# Side-chain changes in a minibinder against a thioesterase domain-containing protein

The target is a thioesterase domain-containing protein.

Target sequence: MSTSSFEQLILQCRQNSDFAPLLESIPYARLIGMRCLQLGEDVIFHLPAARDNIGNPTLPALHGGVIAGFMEHAAMLHLLMFMDMPHLPKIIDFSIDYLRAGHFRDTYAQCQVWRQGRRVTNVAISAWQTTRGEPIATARAHFKVDGA

Starting binder sequence: ERTIVHEFKDDGEHFALLVNLDEDTGSILAVDALTTGDSEFRTESYFDEDGDVIVILTDLDNPDRVITVRVKVN

Folding the sequences together gives this model.
Amino acid sequence: MSTSSFEQLILQCRQNSDFAPLLESIPYARLIGMRCLQLGEDVIFHLPAARDNIGNPTLPALHGGVIAGFMEHAAMLHLLMFMDMPHLPKIIDFSIDYLRAGHFRDTYAQCQVWRQGRRVTNVAISAWQTTRGEPIATARAHFKVDGA
Amino acid sequence: ERTIVHEFKDDGEHFALLVNLDEDTGSILAVDALTTGDSEFRTESYFDEDGDVIVILTDLDNPDRVITVRVKVN
Repeated sequence: MSTSSFEQLILQCRQNSDFAPLLESIPYARLIGMRCLQLGEDVIFHLPAARDNIGNPTLPALHGGVIAGFMEHAAMLHLLMFMDMPHLPKIIDFSIDYLRAGHFRDTYAQCQVWRQGRRVTNVAISAWQTTRGEPIATARAHFKVDGA
Repeated sequence: ERTIVHEFKDDGEHFALLVNLDEDTGSILAVDALTTGDSEFRTESYFDEDGDVIVILTDLDNPDRVITVRVKVN
């Protein structure tokens, strides 16, 4: 998908107040089954339980890589949804702390932009399953936001 | 399984309830409550006599705040 077509898709999603087409346009988000719930002026990202995402079948537990990919894409999508960005954000780094096992159940994530500079934006991500106050993982990502 | 998403507002906060039902037994498998606010809620759920799901949300930080929501499942 070209950059111009992708920007048009984002604008259309904003006009329709529906970002499902944006998530469907991203192969990894589609692969893991990622969705979003738009609640007022915020979004909560949703990863429905799916057996293809299991890493430890004994627990069962989700792949740590799936949790990380979910949180990374949540951060990127948050920027695309809410930031006035004429260019696609490019990830600079991503660090994650796994706090609890991710069991085979629905997982949610929410993002907070800590700093929006001209060149770099810092996004904090928290992922949880049962209780938002007891996340399964927290992460931080920095995105380059200044150019094509 | 079957998931019903029910959105509502209470006291200026936006909520989504995700009600997960077993298609074979009709039982309630899970209810997740999501909100834009900072509050955490305990959820309780059951079927009423008409077959709808009643979800009771209790604010964990302010237990006098109780929200009752009827979710249509048919």

All structures and outcomes here come from computed predictions, not from measurements.

1. With tyrosine in place of Glu40 in the starting binder, which is the first template, affinity for the target will probably decrease. Glu40, in a loop, hydrogen-bonds to the backbone of target Gly133. The variant cannot be placed reliably, so it is unclear whether the missing carboxylate or the added ring is responsible. The template stays.

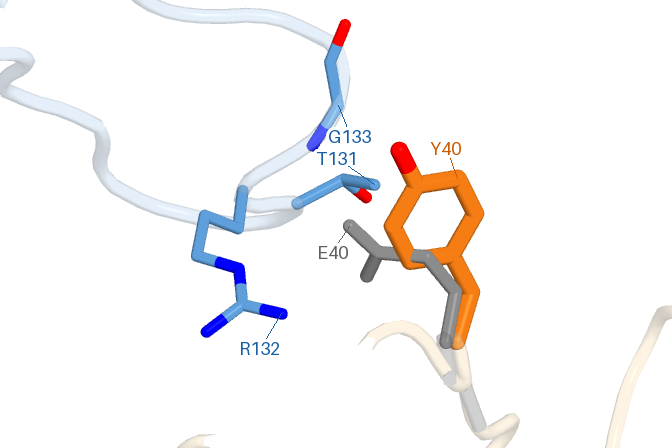
Tyrosine in place of Glu40 near target Thr131, Arg132 and Gly133, with the old side chain gray, the new one orange and target residues blue. The close-ups each come from a single predicted structure, whose polar contacts are dashed; some don't hold up in repeat predictions, and the text doesn't count them.

2. This design has phenylalanine in place of Val5 and glutamate in place of Asp32, and is predicted to bind far more loosely than the template. Val5, on strand 1, only grazes target Leu37. Asp32, on strand 3, forms a salt bridge with target Arg105 and both hydrogen-bonds to and rests against target Tyr108. A longer acid may upset that geometry, but no dependable pose emerges and the two changes cannot be judged separately. Both are dropped.

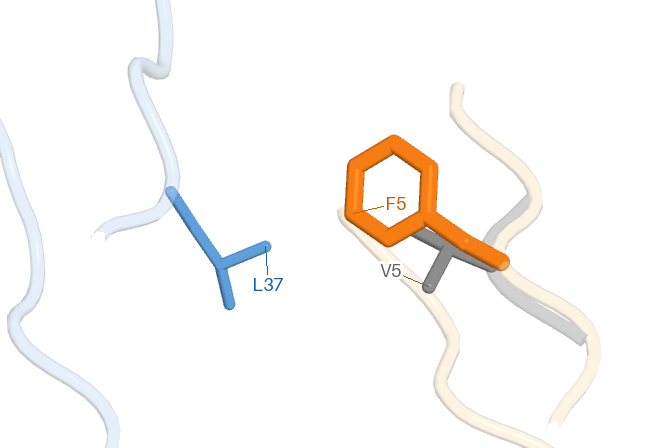
Phenylalanine in place of Val5 near target Leu37, overlaid on the template's pose.

3. Prediction puts methionine in place of Glu7, with arginine in place of Glu40, level with the template. On strand 1, Glu7 brushes target Gln38 and Leu39, whereas methionine packs against Leu39. Arginine gives up the hydrogen bond to target Gly133 and just reaches target Thr131. A gain may offset a loss, or both may matter little. Neither change is kept.

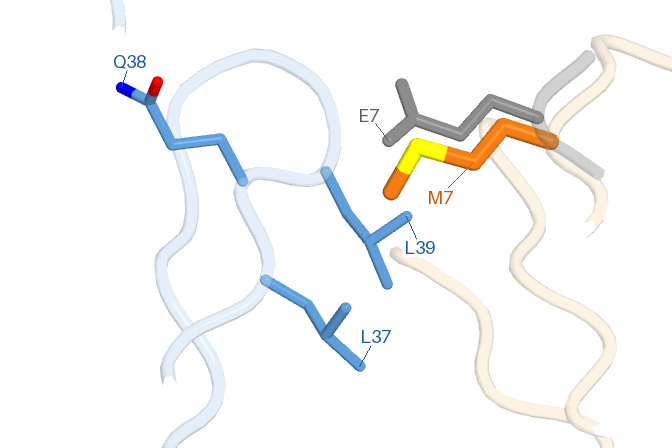
Methionine in place of Glu7, with target Leu37, Gln38 and Leu39.

4. With asparagine in place of Thr36, modelled binding improves. Threonine at this loop position lies against target Leu39. Asparagine keeps that contact, hydrogen-bonds to the Leu39 backbone and also meets target Asp42, so the longer reach of its polar amide plausibly helps. Elsewhere, binder Leu34 gains contact with target Trp128, while binder Ala16 loses target Leu39. This design becomes the template.

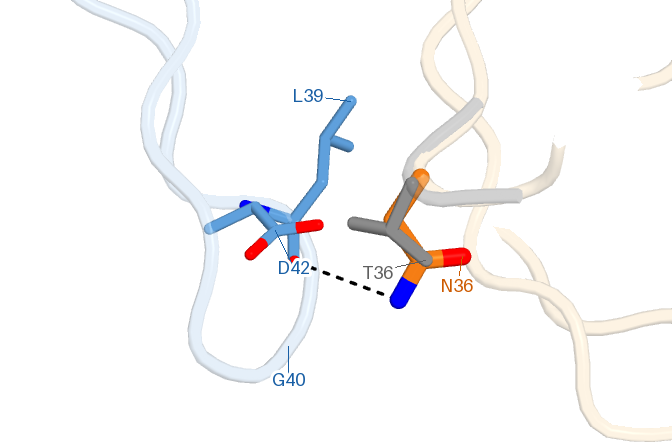
Asparagine in place of Thr36, with target Leu39, Gly40 and Asp42.

5. The design with valine in place of Leu34 is expected to match the template. From strand 3, leucine covers target Ile44, Tyr108 and Trp128. The shorter valine trades Trp128 for target Leu37, which binder Ala16 now also contacts. One set of hydrophobic contacts seems about as good as the other, and leucine stays.

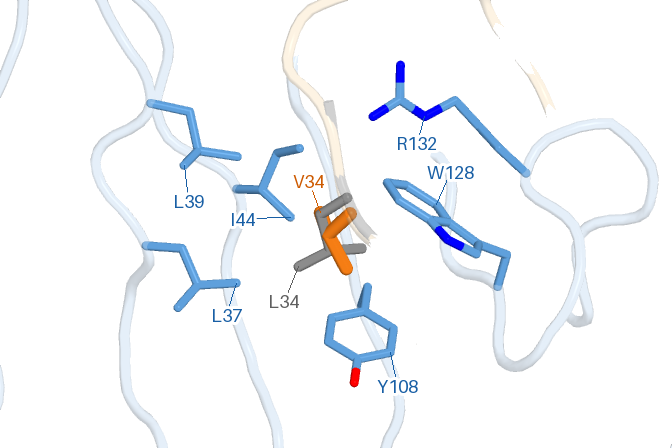
Valine in place of Leu34, with target Leu37, Ile44, Tyr108 and Trp128.

6. The variant with isoleucine in place of Thr35 is likely to bind far less avidly than the template. Thr35, on strand 3, makes a backbone hydrogen bond to target Arg132. Isoleucine could in principle do the same, so that contact does not explain the result, and the variant has no trustworthy pose to inspect. Threonine is retained.

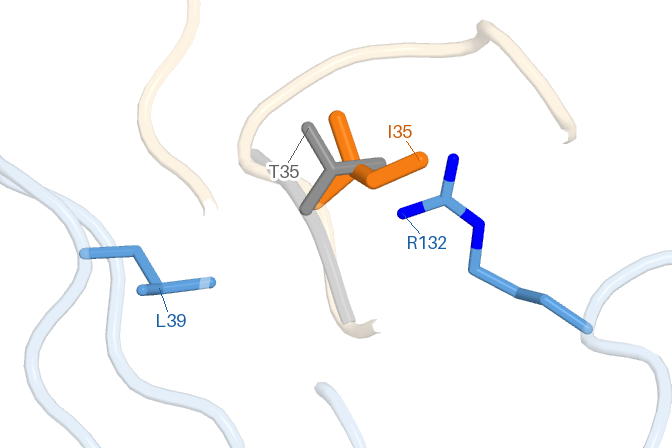
Isoleucine in place of Thr35, with target Leu39 and Arg132.

7. With valine in place of Leu18, predicted affinity increases greatly. On strand 2, leucine contacts target Leu37 and His46, and valine adds target Tyr108. Binder Val5 and Ala16 now pack against target Leu37, and binder Asn20 hydrogen-bonds to target Asp106, although binder Asn36 loses its bond to the backbone of target Leu39. The smaller, strand-favoring residue may let the sheet settle closer to the target. This design is the new template.

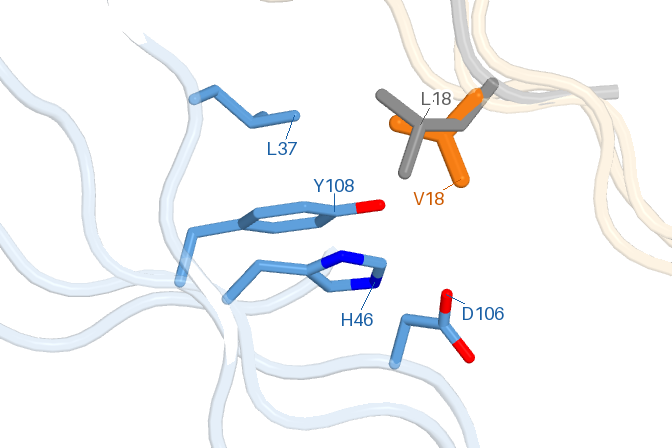
Valine in place of Leu18, with target Leu37, His46, Asp106 and Tyr108.

8. Valine in place of Leu34 is evaluated on the new template, and the resulting binder is computed to be about as tight. Valine keeps leucine's contacts with target Leu37, Ile44 and Tyr108 but not Trp128, while binder Asn36 regains its bond to the backbone of target Leu39. The Trp128 contact appears dispensable. The template is unchanged.

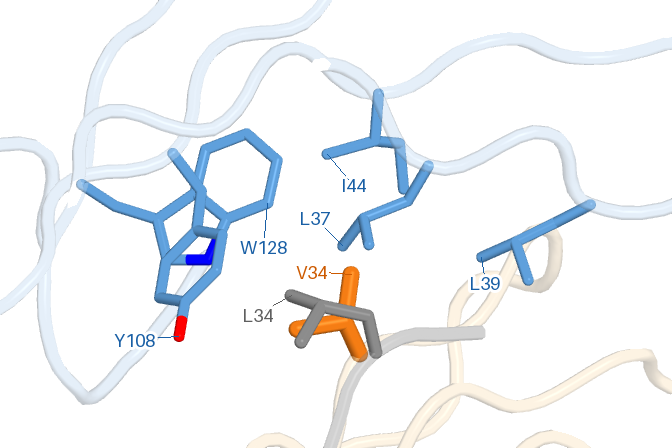
Valine in place of Leu34, among target Leu37, Leu39, Ile44, Tyr108 and Trp128.

9. Modelling ranks leucine in place of Glu1 level with the template. The terminal glutamate only skims target Ala49, and leucine finds no consistent partner, which suggests little is at stake here. Binder Val5 also loses its packing against target Leu37, at no evident cost. The change is not adopted.

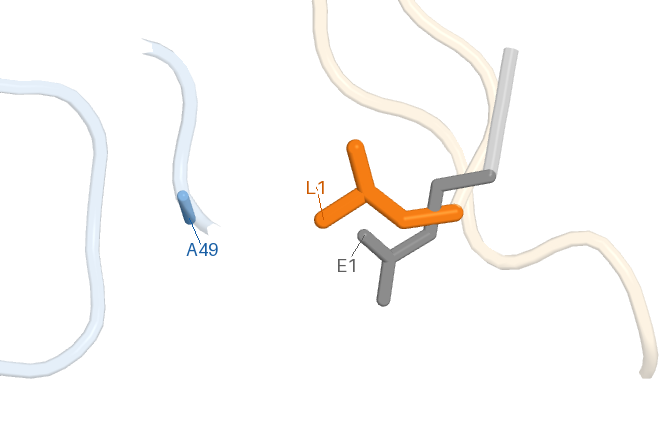
Leucine in place of Glu1, with target Ala49.

10. Given methionine in place of Glu1 and lysine in place of Glu7, predicted binding improves. Position 1 stays peripheral, adding a faint contact with target Asp106 to the one with target Ala49. Where Glu7 merely brushes target Gln38, lysine hydrogen-bonds to its backbone. An amine can donate to a backbone carbonyl as a carboxylate cannot, which may contribute, but neither change is tested alone. Both enter the template.

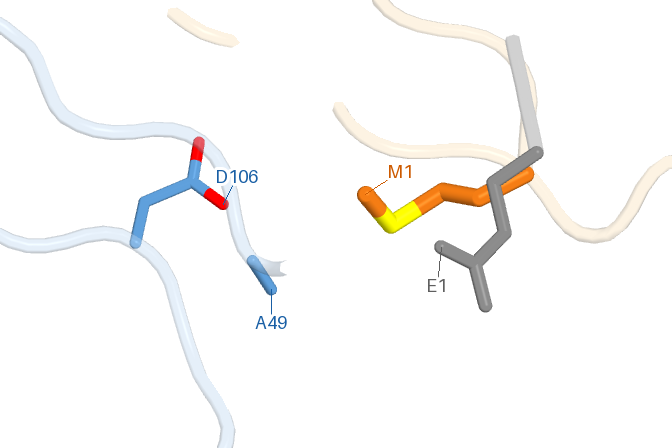
Methionine in place of Glu1, with target Ala49 and Asp106.

11. The design with phenylalanine in place of Leu34 and aspartate in place of Glu40 is expected to underperform the template by a wide margin. Like leucine, the ring contacts target Leu37, Ile44, Tyr108 and Trp128, but the shorter acid loses the bond to target Gly133. Binder Thr35 and Gly37 lose their backbone bonds to target Arg132, and binder Val18 leaves Tyr108. New packing by binder Met1 on target Ala49 and binder Asn36 on target Leu39 does not compensate. Either change might displace strand 3 and the following loop, and both are discarded.

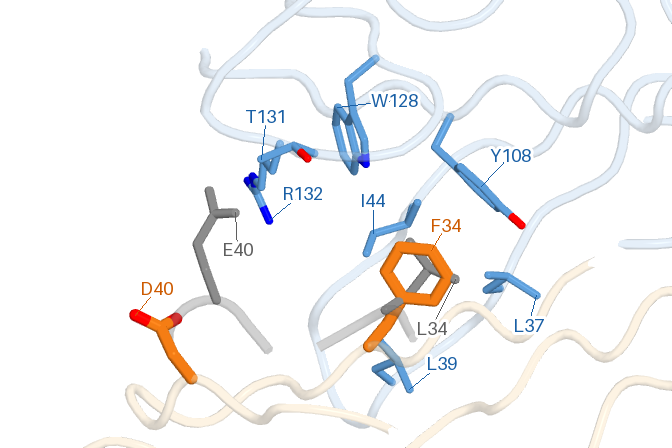
Phenylalanine in place of Leu34 and aspartate in place of Glu40, with target Ile44, Tyr108, Trp128 and Arg132.

12. The variant with isoleucine in place of Val5 is likely to bind about as well as the template. Both branched hydrophobic side chains rest on target Leu37, and the extra carbon finds no new partner. Valine stays.

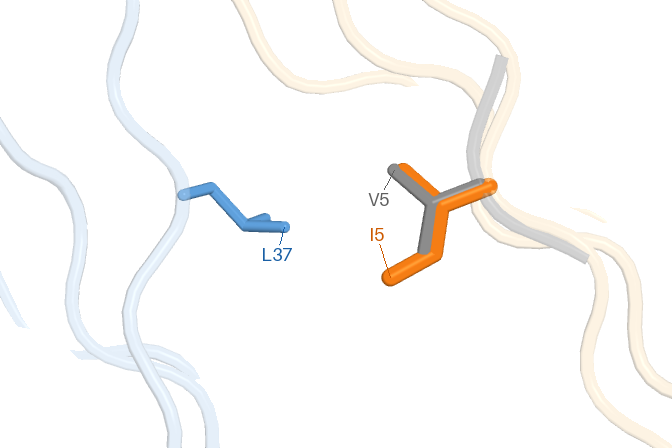
Isoleucine in place of Val5, with target Leu37.

13. With valine in place of Ala16 and phenylalanine in place of Asp32, affinity will probably fall sharply. Ala16, on strand 2, sits against target Leu37, where a larger residue may be crowded. Phenylalanine cannot reproduce aspartate's salt bridge to target Arg105 or hydrogen bond to target Tyr108. The variant has no reliable pose, and either change could be responsible. Neither is kept.

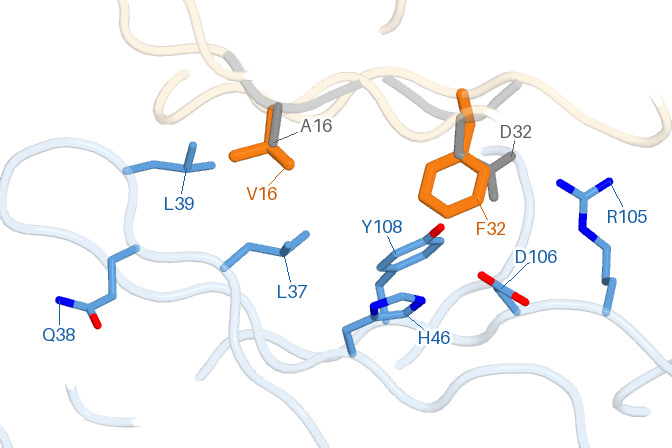
Valine in place of Ala16 and phenylalanine in place of Asp32, overlaid on the template's pose, with target Leu37, Arg105, Asp106 and Tyr108.

14. This design has phenylalanine in place of Val18 and is a far looser binder in the prediction. In the template, valine contacts target His46 and Tyr108, whereas the ring contacts target Leu37 and His46. Binder Val5 and Leu34 lose their hold on Leu37, and binder Asn20 loses its bond to target Asp106. Since leucine also ranks well below valine here, bulk probably props the surfaces apart. Valine remains.

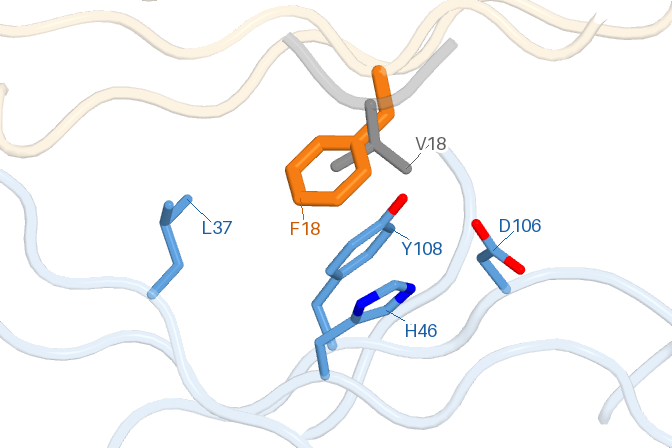
Phenylalanine in place of Val18, with target Leu37, His46, Asp106 and Tyr108.

15. Prediction puts serine in place of Val5, with arginine in place of His14, below the template. Small, polar serine only grazes target Leu37, against which valine packs. On strand 2, arginine keeps histidine's contacts with target Leu39 and Gly40 but lacks its hydrogen bond to the Gly40 backbone. Either loss may account for the decline, and the template stands.

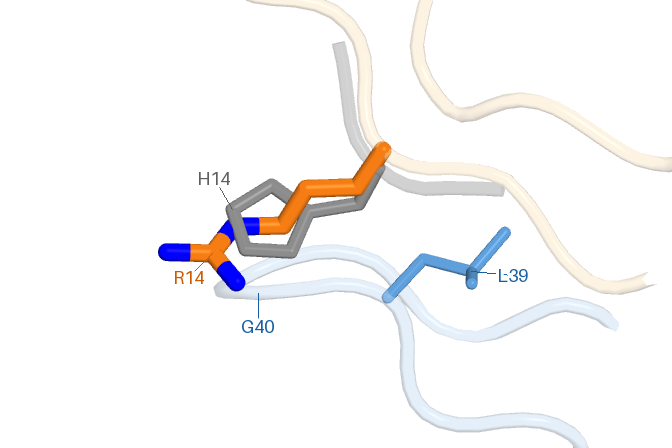
Arginine in place of His14, with target Leu39 and Gly40.

16. With valine in place of Leu34 in the current template, computed binding is essentially unaffected. Valine again holds target Leu37, Ile44 and Tyr108 and gives up Trp128. Binder Asn36 gains hydrogen bonds to target Asp42 and the backbone of target Leu39, with no net benefit. Leucine is retained.

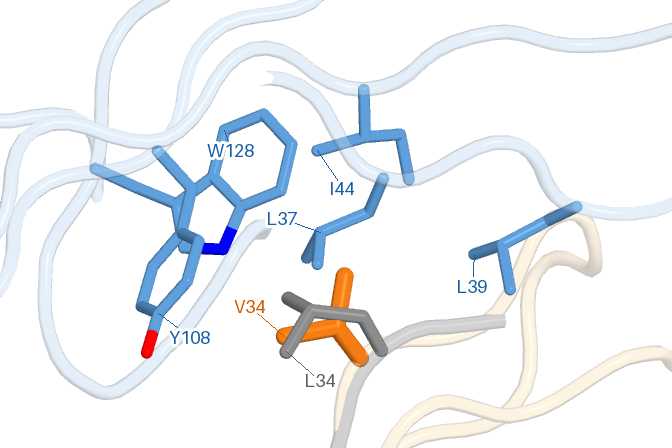
Valine in place of Leu34, beside target Leu37, Leu39, Ile44, Tyr108 and Trp128.

17. The design with proline in place of Phe15 is predicted to fall far short of the template. Phe15 has only marginal contact with target Leu39, and proline has no lasting contact. However, neighboring binder His14 loses its packing on target Leu39 and Gly40 and its bond to Gly40, even as binder Asn36 gains packing and a hydrogen bond with Leu39. Proline lacks a backbone amide hydrogen and probably distorts strand 2. The change is rejected.

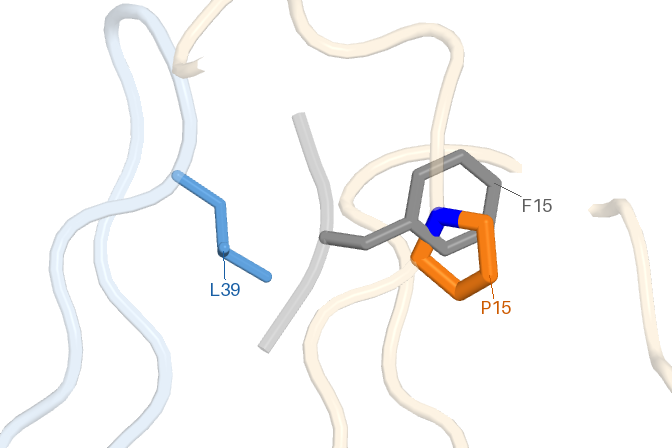
Proline in place of Phe15, with target Leu39.

The best of the series is design 10, predicted to bind far better than the start. It carries methionine in place of Glu1, lysine in place of Glu7, valine in place of Leu18 and asparagine in place of Thr36, and its interface is modelled with confidence.

Final binder sequence: MRTIVHKFKDDGEHFALVVNLDEDTGSILAVDALTNGDSEFRTESYFDEDGDVIVILTDLDNPDRVITVRVKVN

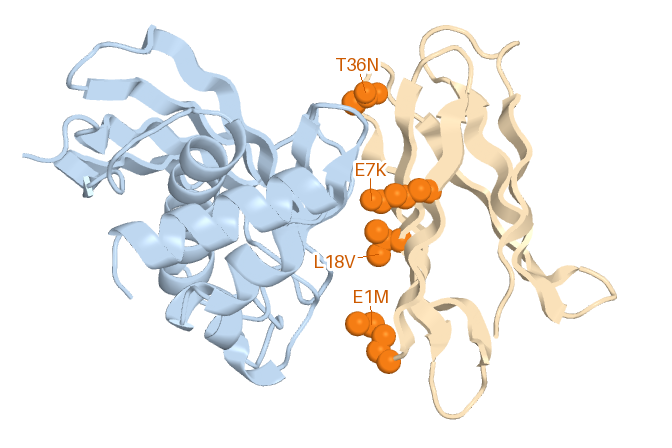
The final complex, with the target pale blue, the binder pale orange and the side chains that differ from the start as orange spheres.

For this target, the predictions favor a sheet that lays modestly sized hydrophobic side chains over target Leu37, Ile44, His46 and Tyr108. The clearest preference is for valine at binder position 18. Around it, position 34 accepts leucine or valine, position 5 accepts valine or isoleucine, and position 16 holds alanine.

The favored polar contacts come from binder Asp32 to target Arg105 and Tyr108, binder Asn20 to target Asp106, and binder Lys7, His14 and Glu40 to the target backbone. The backbone of binder Thr35 and Gly37 bonds to target Arg132, and between them asparagine is preferred to threonine at position 36. Support for the residues at binder positions 7, 14, 16 and 32 comes only from paired changes, and Asn20 is never varied.

The predictions disfavor bulk at binder position 18, proline at 15, isoleucine at 35 and tyrosine at 40. They also argue, less directly, against replacing Asp32, and against combining phenylalanine at 34 with aspartate at 40.